Substitutions in a nanobody directed at Nephrocystin 1

The target was Nephrocystin 1, with the sequence: MLARRQRDPLQALRRRNQELKQQVDSLLSESQLKEALEPNKRQHIYQRCIQLKQAIDENKNALQKLSKADESAPVANYNQRKEEEHTLLDKLTQQLQGLAVTISRENITEYASFLPFFFLF

The starting nanobody, numbered sequentially along its chain, was: QWQLVESGGGLVQAGGSLRLSCTASGFTFSAVLMGWYRQTAGNEREWVAFIFKSGSTAYADSVKGRFTISRDNAKNTVYLQMNSLKPEDTAVYYCAAFNFREARSSWGQGTPVTVSS

The two are predicted to dock like this:
Amino acid sequence: MLARRQRDPLQALRRRNQELKQQVDSLLSESQLKEALEPNKRQHIYQRCIQLKQAIDENKNALQKLSKADESAPVANYNQRKEEEHTLLDKLTQQLQGLAVTISRENITEYASFLPFFFLF
Amino acid sequence: QWQLVESGGGLVQAGGSLRLSCTASGFTFSAVLMGWYRQTAGNEREWVAFIFKSGSTAYADSVKGRFTISRDNAKNTVYLQMNSLKPEDTAVYYCAAFNFREARSSWGQGTPVTVSS
């Protein structure tokens, strides 16, 4: 007989968000910032920013679905925990936006379609 | 709030030297990346140099070997020593401070530098 294991979808999403946080933090390291300043290396930092932004947006969407399903949530502080994850994802978006603006110093047109999606202030 | 004030700009002949200063207030100076940018009329702002909180530096190719960025954390001041100046170095020079982890930045008002032949 299979033992049922109850998974907390919010906790799984928090774990994914912590992984995203670690990846964004790595991009903000001194060595990565120096690489982003070199013209022949900055394109893969760019692609990495786009990939991370997409993953953040996927997790924002997943978090929103939990909010709709959990209006009468039975666990204390559940809504506070969800709000903490929204705040984290917003901060990660702002950090990526700051990096993207800084590395686009020479040709803003090349990043034009990218920058409006990062325009969270 | 974060404030940055540049000084030291002026008129100088080609081959000469100038030292720019930027004094910061309103934040923990030792915790930020400091940089210099420049802008010529009709063009976008161009990155010149960074100095990281570790003291490590990076330079644009156009200024390597001629410009030196340094910081004095006790005086909340970043410097740009500009040697072997060329007419192409004529620009308004801006000081900038960045804390990417807090998603914060600030810019000074700029100090004009003119290099005559």

All structures and binding effects were computed, and would require confirmation by experiment.

(1) The first design put histidine in place of the binder's Phe50, methionine in place of Phe52, phenylalanine in place of Ser56 and arginine in place of Phe100. In CDR2, Phe50 had touched target Leu37 and Thr102, Phe52 had lain against Glu30, Leu33 and Lys34, and Ser56 had hydrogen-bonded to Lys34. In CDR3, Phe100 had covered target Leu28, Leu33, Gly98, Leu99 and Thr102. In silico, affinity declined sharply relative to the starting nanobody, which remained the template for further designs. No reliable pose emerged. A charge among leucines was plausibly costly, although the four effects could not be separated.

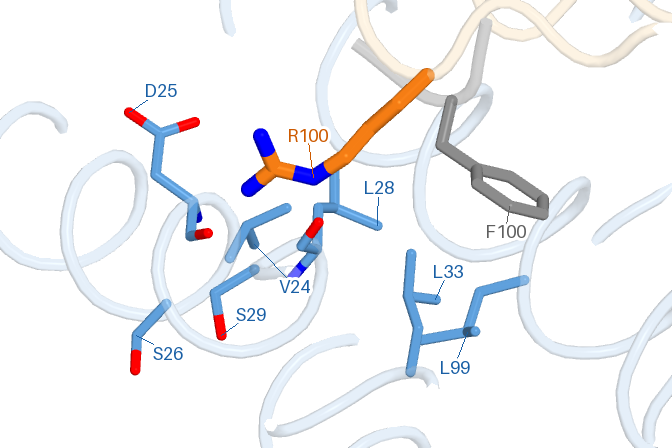
Arginine in place of Phe100, overlaid on the earlier pose near target Leu28, Leu33 and Leu99, with the old side chain gray, the new orange and target residues blue. Only one of the repeated predictions is pictured each time, with dashes for its possible hydrogen bonds; only those that persist from model to model count as bonds in the text.

(2) Tryptophan in place of Phe50, beside target Leu37 and Thr102, accompanied glutamine in place of Arg101, which had formed a salt bridge with target Asp25 and a backbone hydrogen bond to Gln95. Together they tightened predicted binding, and this design became the template. Trp50 additionally reached target Leu33, and binder Phe98 met Thr102, while Gln101 kept only the backbone bond. Broader packing by the larger ring may have outweighed the lost salt bridge.

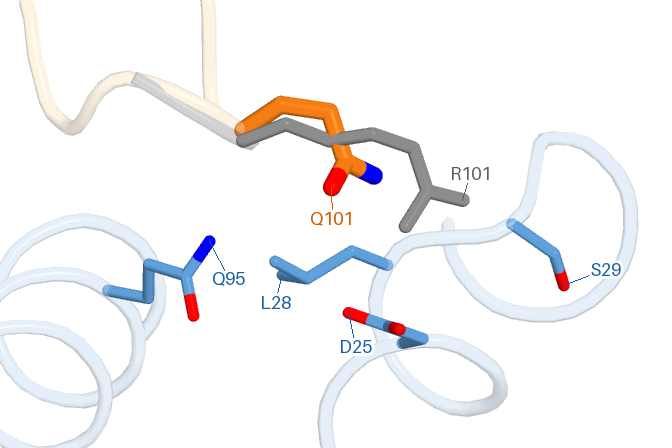
Glutamine in place of Arg101, near target Asp25 and Gln95.

(3) Threonine was tried in place of Ser54, a hydrogen-bond partner of target Glu30. This binder was predicted to engage the target about as tightly as the template, which was retained. The bond persisted, presumably because both side chains offer a hydroxyl.

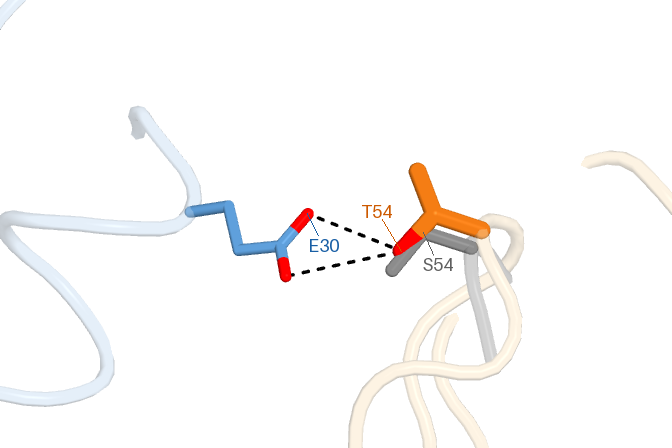
Threonine in place of Ser54, beside target Glu30.

(4) Leucine stood in place of Trp50, which had touched target Leu33, Leu37 and Thr102, and threonine in place of Ser56, then hydrogen-bonded to Glu30 and Lys34. The pair was predicted to be strongly detrimental. Leu50 reached only Leu37, and Thr56 touched Lys34 without bonding to it. New backbone bonds from CDR3 to target Lys91 and Gln95 apparently could not compensate.

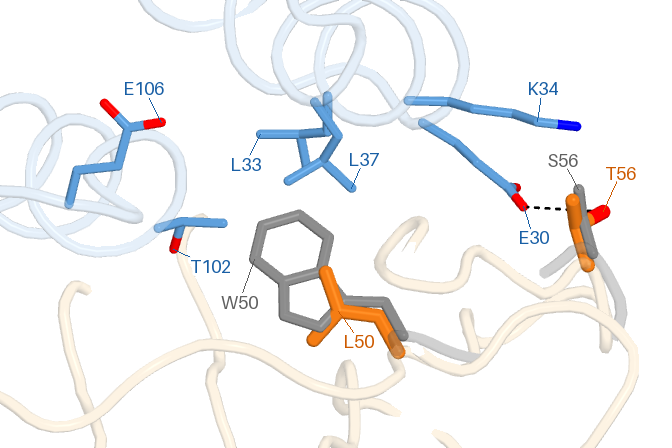
Leucine in place of Trp50 and threonine in place of Ser56, near target Glu30, Lys34 and Leu37.

(5) This design carried lysine in place of Phe52, which had rested on target Glu30, Leu33 and Lys34, and arginine in place of Gln101, whose backbone had bonded to Gln95. Computed affinity fell far below the template's, and the binder could not be placed with confidence. Since the starting interface had accommodated Arg101, the likelier cause was exchanging an aromatic ring for a positive charge near target Lys34.

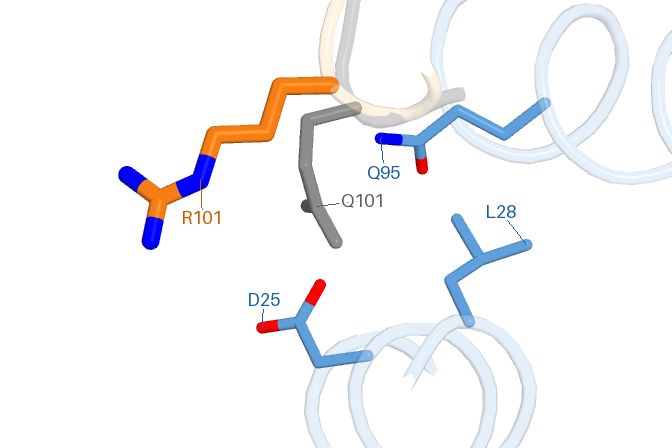
Arginine in place of Gln101, overlaid on the earlier pose near target Asp25 and Gln95.

(6) Asparagine was introduced in place of both Trp50 and Phe100, which had covered the target's leucines and Thr102. With it came tyrosine in place of Ser56, a partner of target Glu30 and Lys34, and phenylalanine in place of Ala58, which had grazed Leu37. Engineered into the template, these substitutions greatly loosened modelled binding. The pose was uncertain, but two small polar amides would probably cover a nonpolar surface poorly.

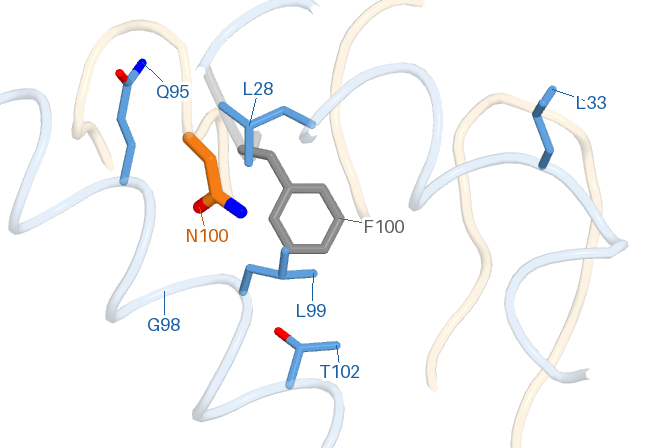
Asparagine in place of Phe100, near target Leu28, Leu33 and Leu99.

(7) Histidine was put in place of Ala103, which had sat against target Gln94 and Gln95. The resulting binder was expected to engage the target less tightly than the template. His103 touched Gln94 and hydrogen-bonded to its backbone but lost Gln95, while binder Phe98 left target Thr102. The bulkier residue may have disturbed the seating of CDR3 by more than one bond could repay.

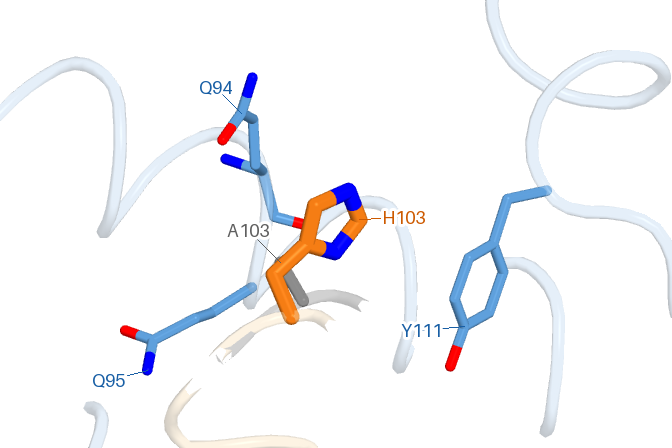
Histidine in place of Ala103, near target Gln94, Gln95 and Tyr111.

(8) Phenylalanine in place of Trp50, which had spanned target Leu33, Leu37 and Thr102, was paired with alanine in place of Gln101, a backbone partner of Gln95. Relative to the template, the combination was predicted to be highly detrimental. Phe50 missed Leu33 and binder Phe98 lost Thr102, whereas Ala101 made backbone bonds to target Lys91 and Gln95. Reduced packing offered one explanation, though removing the glutamine side chain may also have mattered.

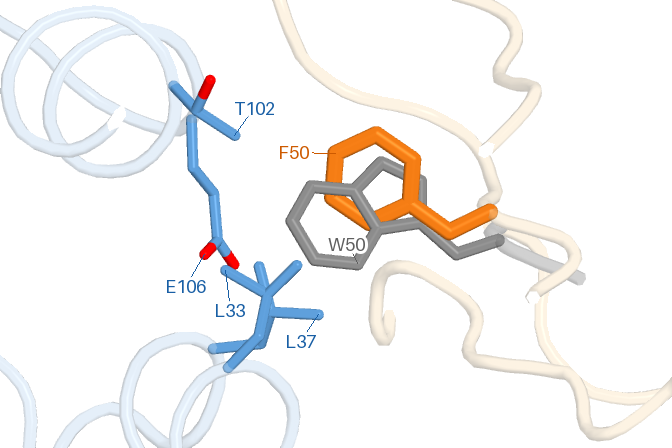
Phenylalanine in place of Trp50, near target Leu33, Leu37 and Thr102.

(9) Methionine was tried in place of Phe100, whose ring had contacted target Leu28, Leu33, Gly98, Leu99 and Thr102. In silico, affinity improved, and this design became the template. Met100 kept all those contacts except Gly98. Binder Trp47 and Trp50 gained target Arg105, and binder Tyr37 gained Glu106, although Phe98 lost Thr102. A flexible, nonpolar side chain perhaps fitted the leucines while letting the framework settle closer.

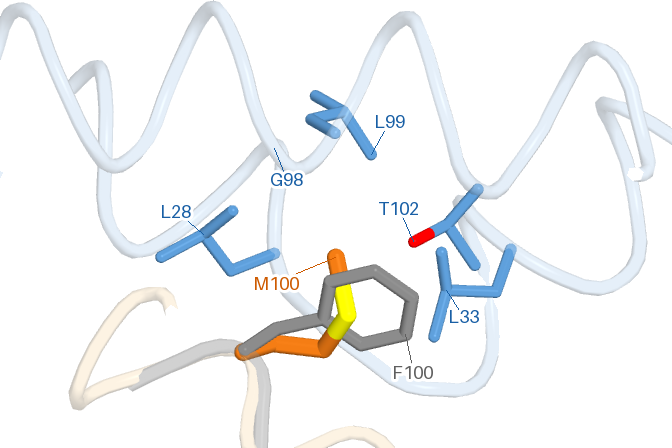
Methionine in place of Phe100, among target Leu28, Leu33, Leu99 and Thr102.

(10) This design combined isoleucine in place of Phe52, arginine in place of Lys53, aspartate in place of Ser56 and arginine in place of Met100. Phe52 and Ser56 had shared target Lys34, Lys53 had brushed Glu30, and Met100 had lain among the target's leucines. The substitutions markedly loosened predicted binding and left no dependable pose. Losing the ring and bringing charge to the leucines were both plausible causes.

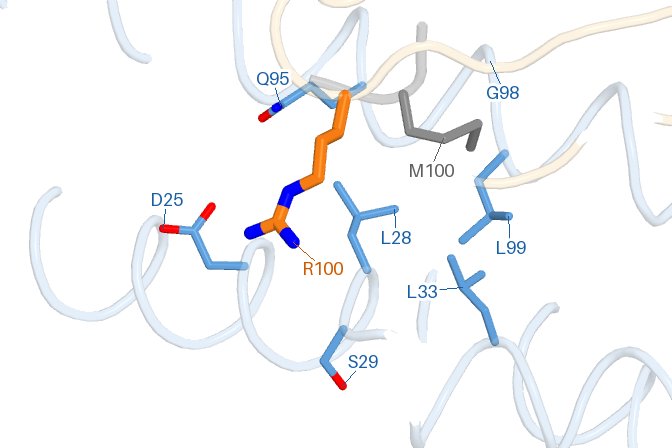
Arginine in place of Met100, near target Leu28, Leu33 and Leu99.

(11) Glutamate was put in place of Thr57, which had made no lasting target contact. In the model, this binder engaged the target about as tightly as the template, which was kept. Binder Phe98 regained target Thr102, but Glu57 found no steady partner, suggesting that the position contributed little.

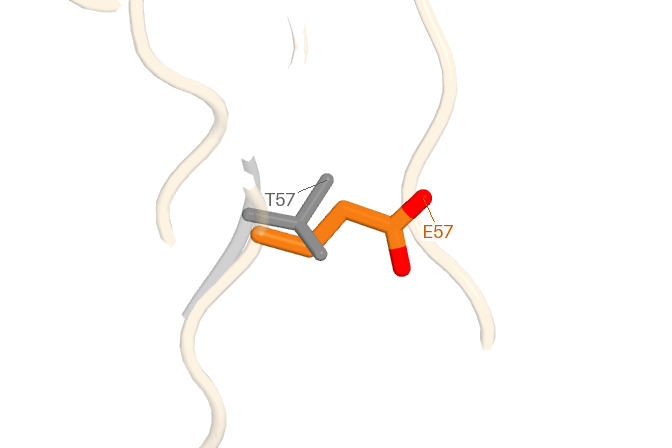
Glutamate in place of Thr57, with no target residue near enough to show.

(12) Glutamate in place of Thr57 was next combined with valine in place of Ala58, isoleucine in place of Phe98 and lysine in place of Arg104. Ala58 had skimmed target Leu37, and Phe98 had skimmed Thr102 and Glu106; the others had lacked stable contacts. The set was predicted to be beneficial and gave the new template. Val58 packed against Leu37, which binder Trp50 relinquished, while Ile98 only grazed Thr102. Valine's extra bulk was a plausible contributor, but no design isolated it.

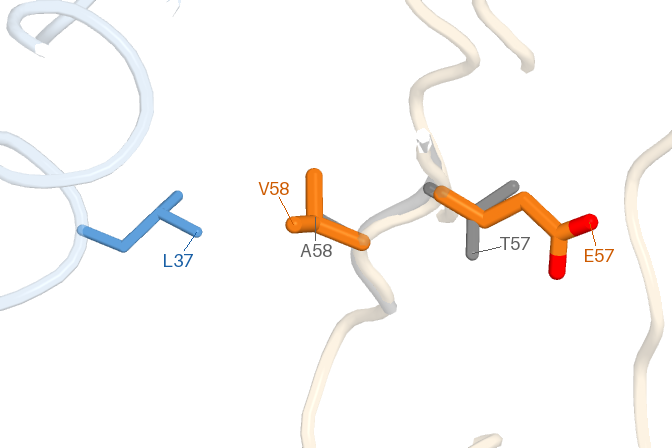
Valine in place of Ala58 and glutamate in place of Thr57, with target Leu37.

(13) Leucine stood in place of Phe52, which had covered target Glu30, Leu33 and Lys34, and alanine in place of Ser54, which had hydrogen-bonded to Glu30. Computed affinity declined steeply from the template's. Leu52 kept the same neighbours and Ala54 bonded to Glu30 through its backbone, but the pose shifted. Binder Trp47 moved from target Leu37 to Arg42, and framework contacts with target Glu106 and Ile108 were lost. The original pair may therefore have helped to orient the whole nanobody.

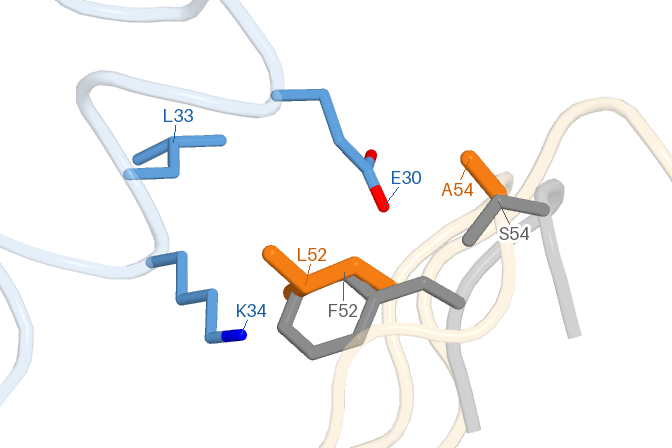
Leucine in place of Phe52 and alanine in place of Ser54, near target Glu30, Leu33 and Lys34.

(14) Threonine in place of Phe52, again beside target Glu30, Leu33 and Lys34, accompanied phenylalanine in place of Met100, which had touched Leu28, Leu33, Leu99 and Thr102. Built into the template, they severely loosened predicted binding, and no trustworthy pose was found. Because earlier templates had accommodated Phe100, suspicion fell mainly on the small, polar Thr52.

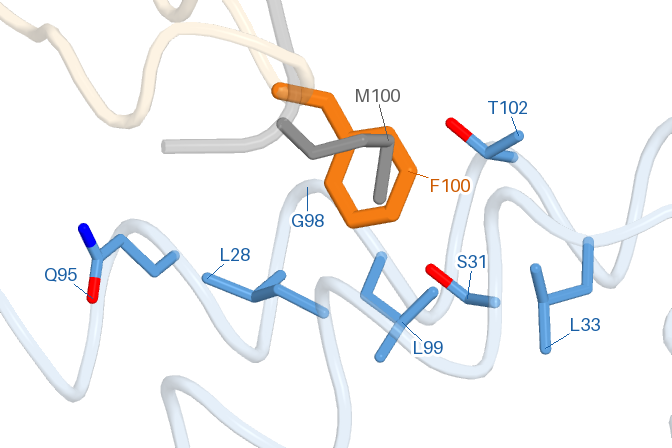
Phenylalanine in place of Met100, near target Leu28, Leu33 and Leu99.

(15) Phenylalanine returned in place of Trp50, by then against target Thr102 and Arg105, and arginine in place of Gln101, the backbone partner of Gln95. This binder was predicted to engage the target less tightly than the template. Arg101 preserved the backbone bond, but Phe50 traded Arg105 for Leu37, and binder Tyr37 and Trp107 both lost target Glu106. The larger ring may have supported contact with this target loop.

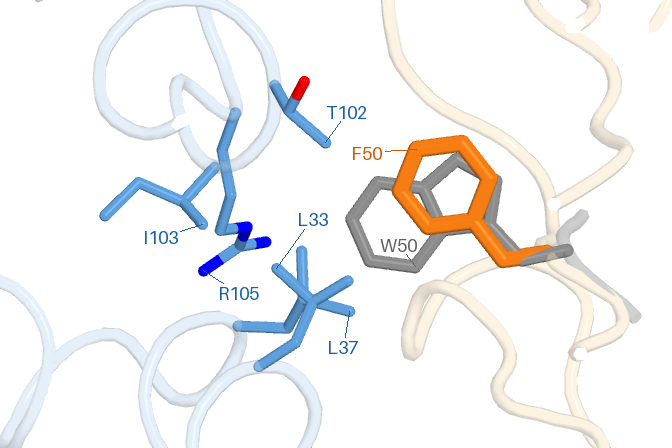
Phenylalanine in place of Trp50, near target Leu37, Thr102 and Arg105.

(16) Isoleucine alone was tried in place of Phe52, the neighbour of target Glu30, Leu33 and Lys34. It was predicted to be strongly detrimental relative to the template. No convincing pose was available to explain this, but the isolated substitution suggested that hydrophobicity was insufficient here and that the flat ring itself mattered.

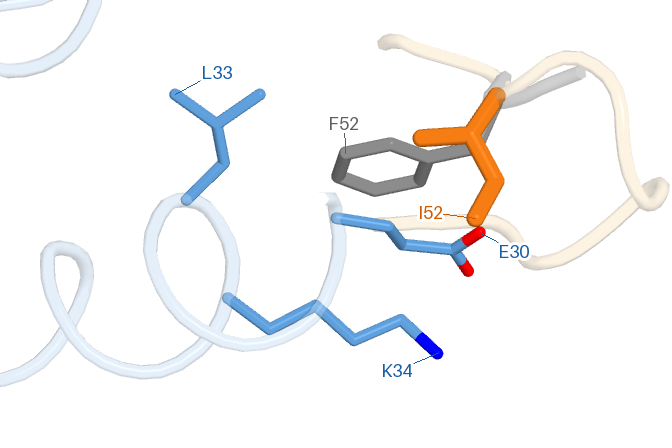
Isoleucine in place of Phe52, overlaid on the earlier pose near target Glu30, Leu33 and Lys34.

Design 12 was the best overall, with a confidently modelled interface and far better predicted binding than the starting nanobody. It carried forward Trp50, Glu57, Val58, Ile98, Met100, Gln101 and Lys104, in the sequence: QWQLVESGGGLVQAGGSLRLSCTASGFTFSAVLMGWYRQTAGNEREWVAWIFKSGSEVYADSVKGRFTISRDNAKNTVYLQMNSLKPEDTAVYYCAAINMQEAKSSWGQGTPVTVSS

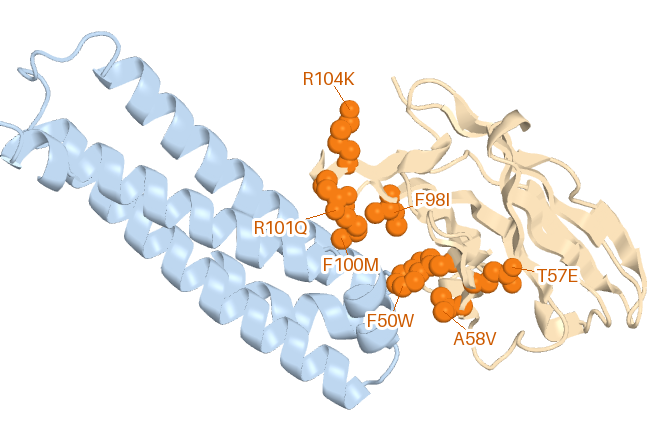
The final complex, with the target pale blue, the binder pale orange and the substituted side chains as orange spheres.

The predictions favored broad nonpolar coverage of the target's helices. Binder position 52 called for phenylalanine against target Glu30, Leu33 and Lys34, as every design lacking it fared far worse. At position 100, methionine suited target Leu28, Leu33 and Leu99 better than phenylalanine did. Tryptophan was preferred at position 50, beside target Thr102 and Arg105, although it was never varied alone.

Around this core, the favored binder offered small hydroxyl residues at 54 and 56 to target Glu30 and Lys34, valine at 58 to Leu37, a backbone bond from 101 to Gln95, and a compact alanine at 103. Its framework residues Tyr37, Glu44, Trp47 and Trp107 extended the interface to target Arg105, Glu106 and Ile108. The predictions disfavored histidine at 103 and, on the evidence of combined substitutions, smaller residues at 50 and charged or polar residues at 100.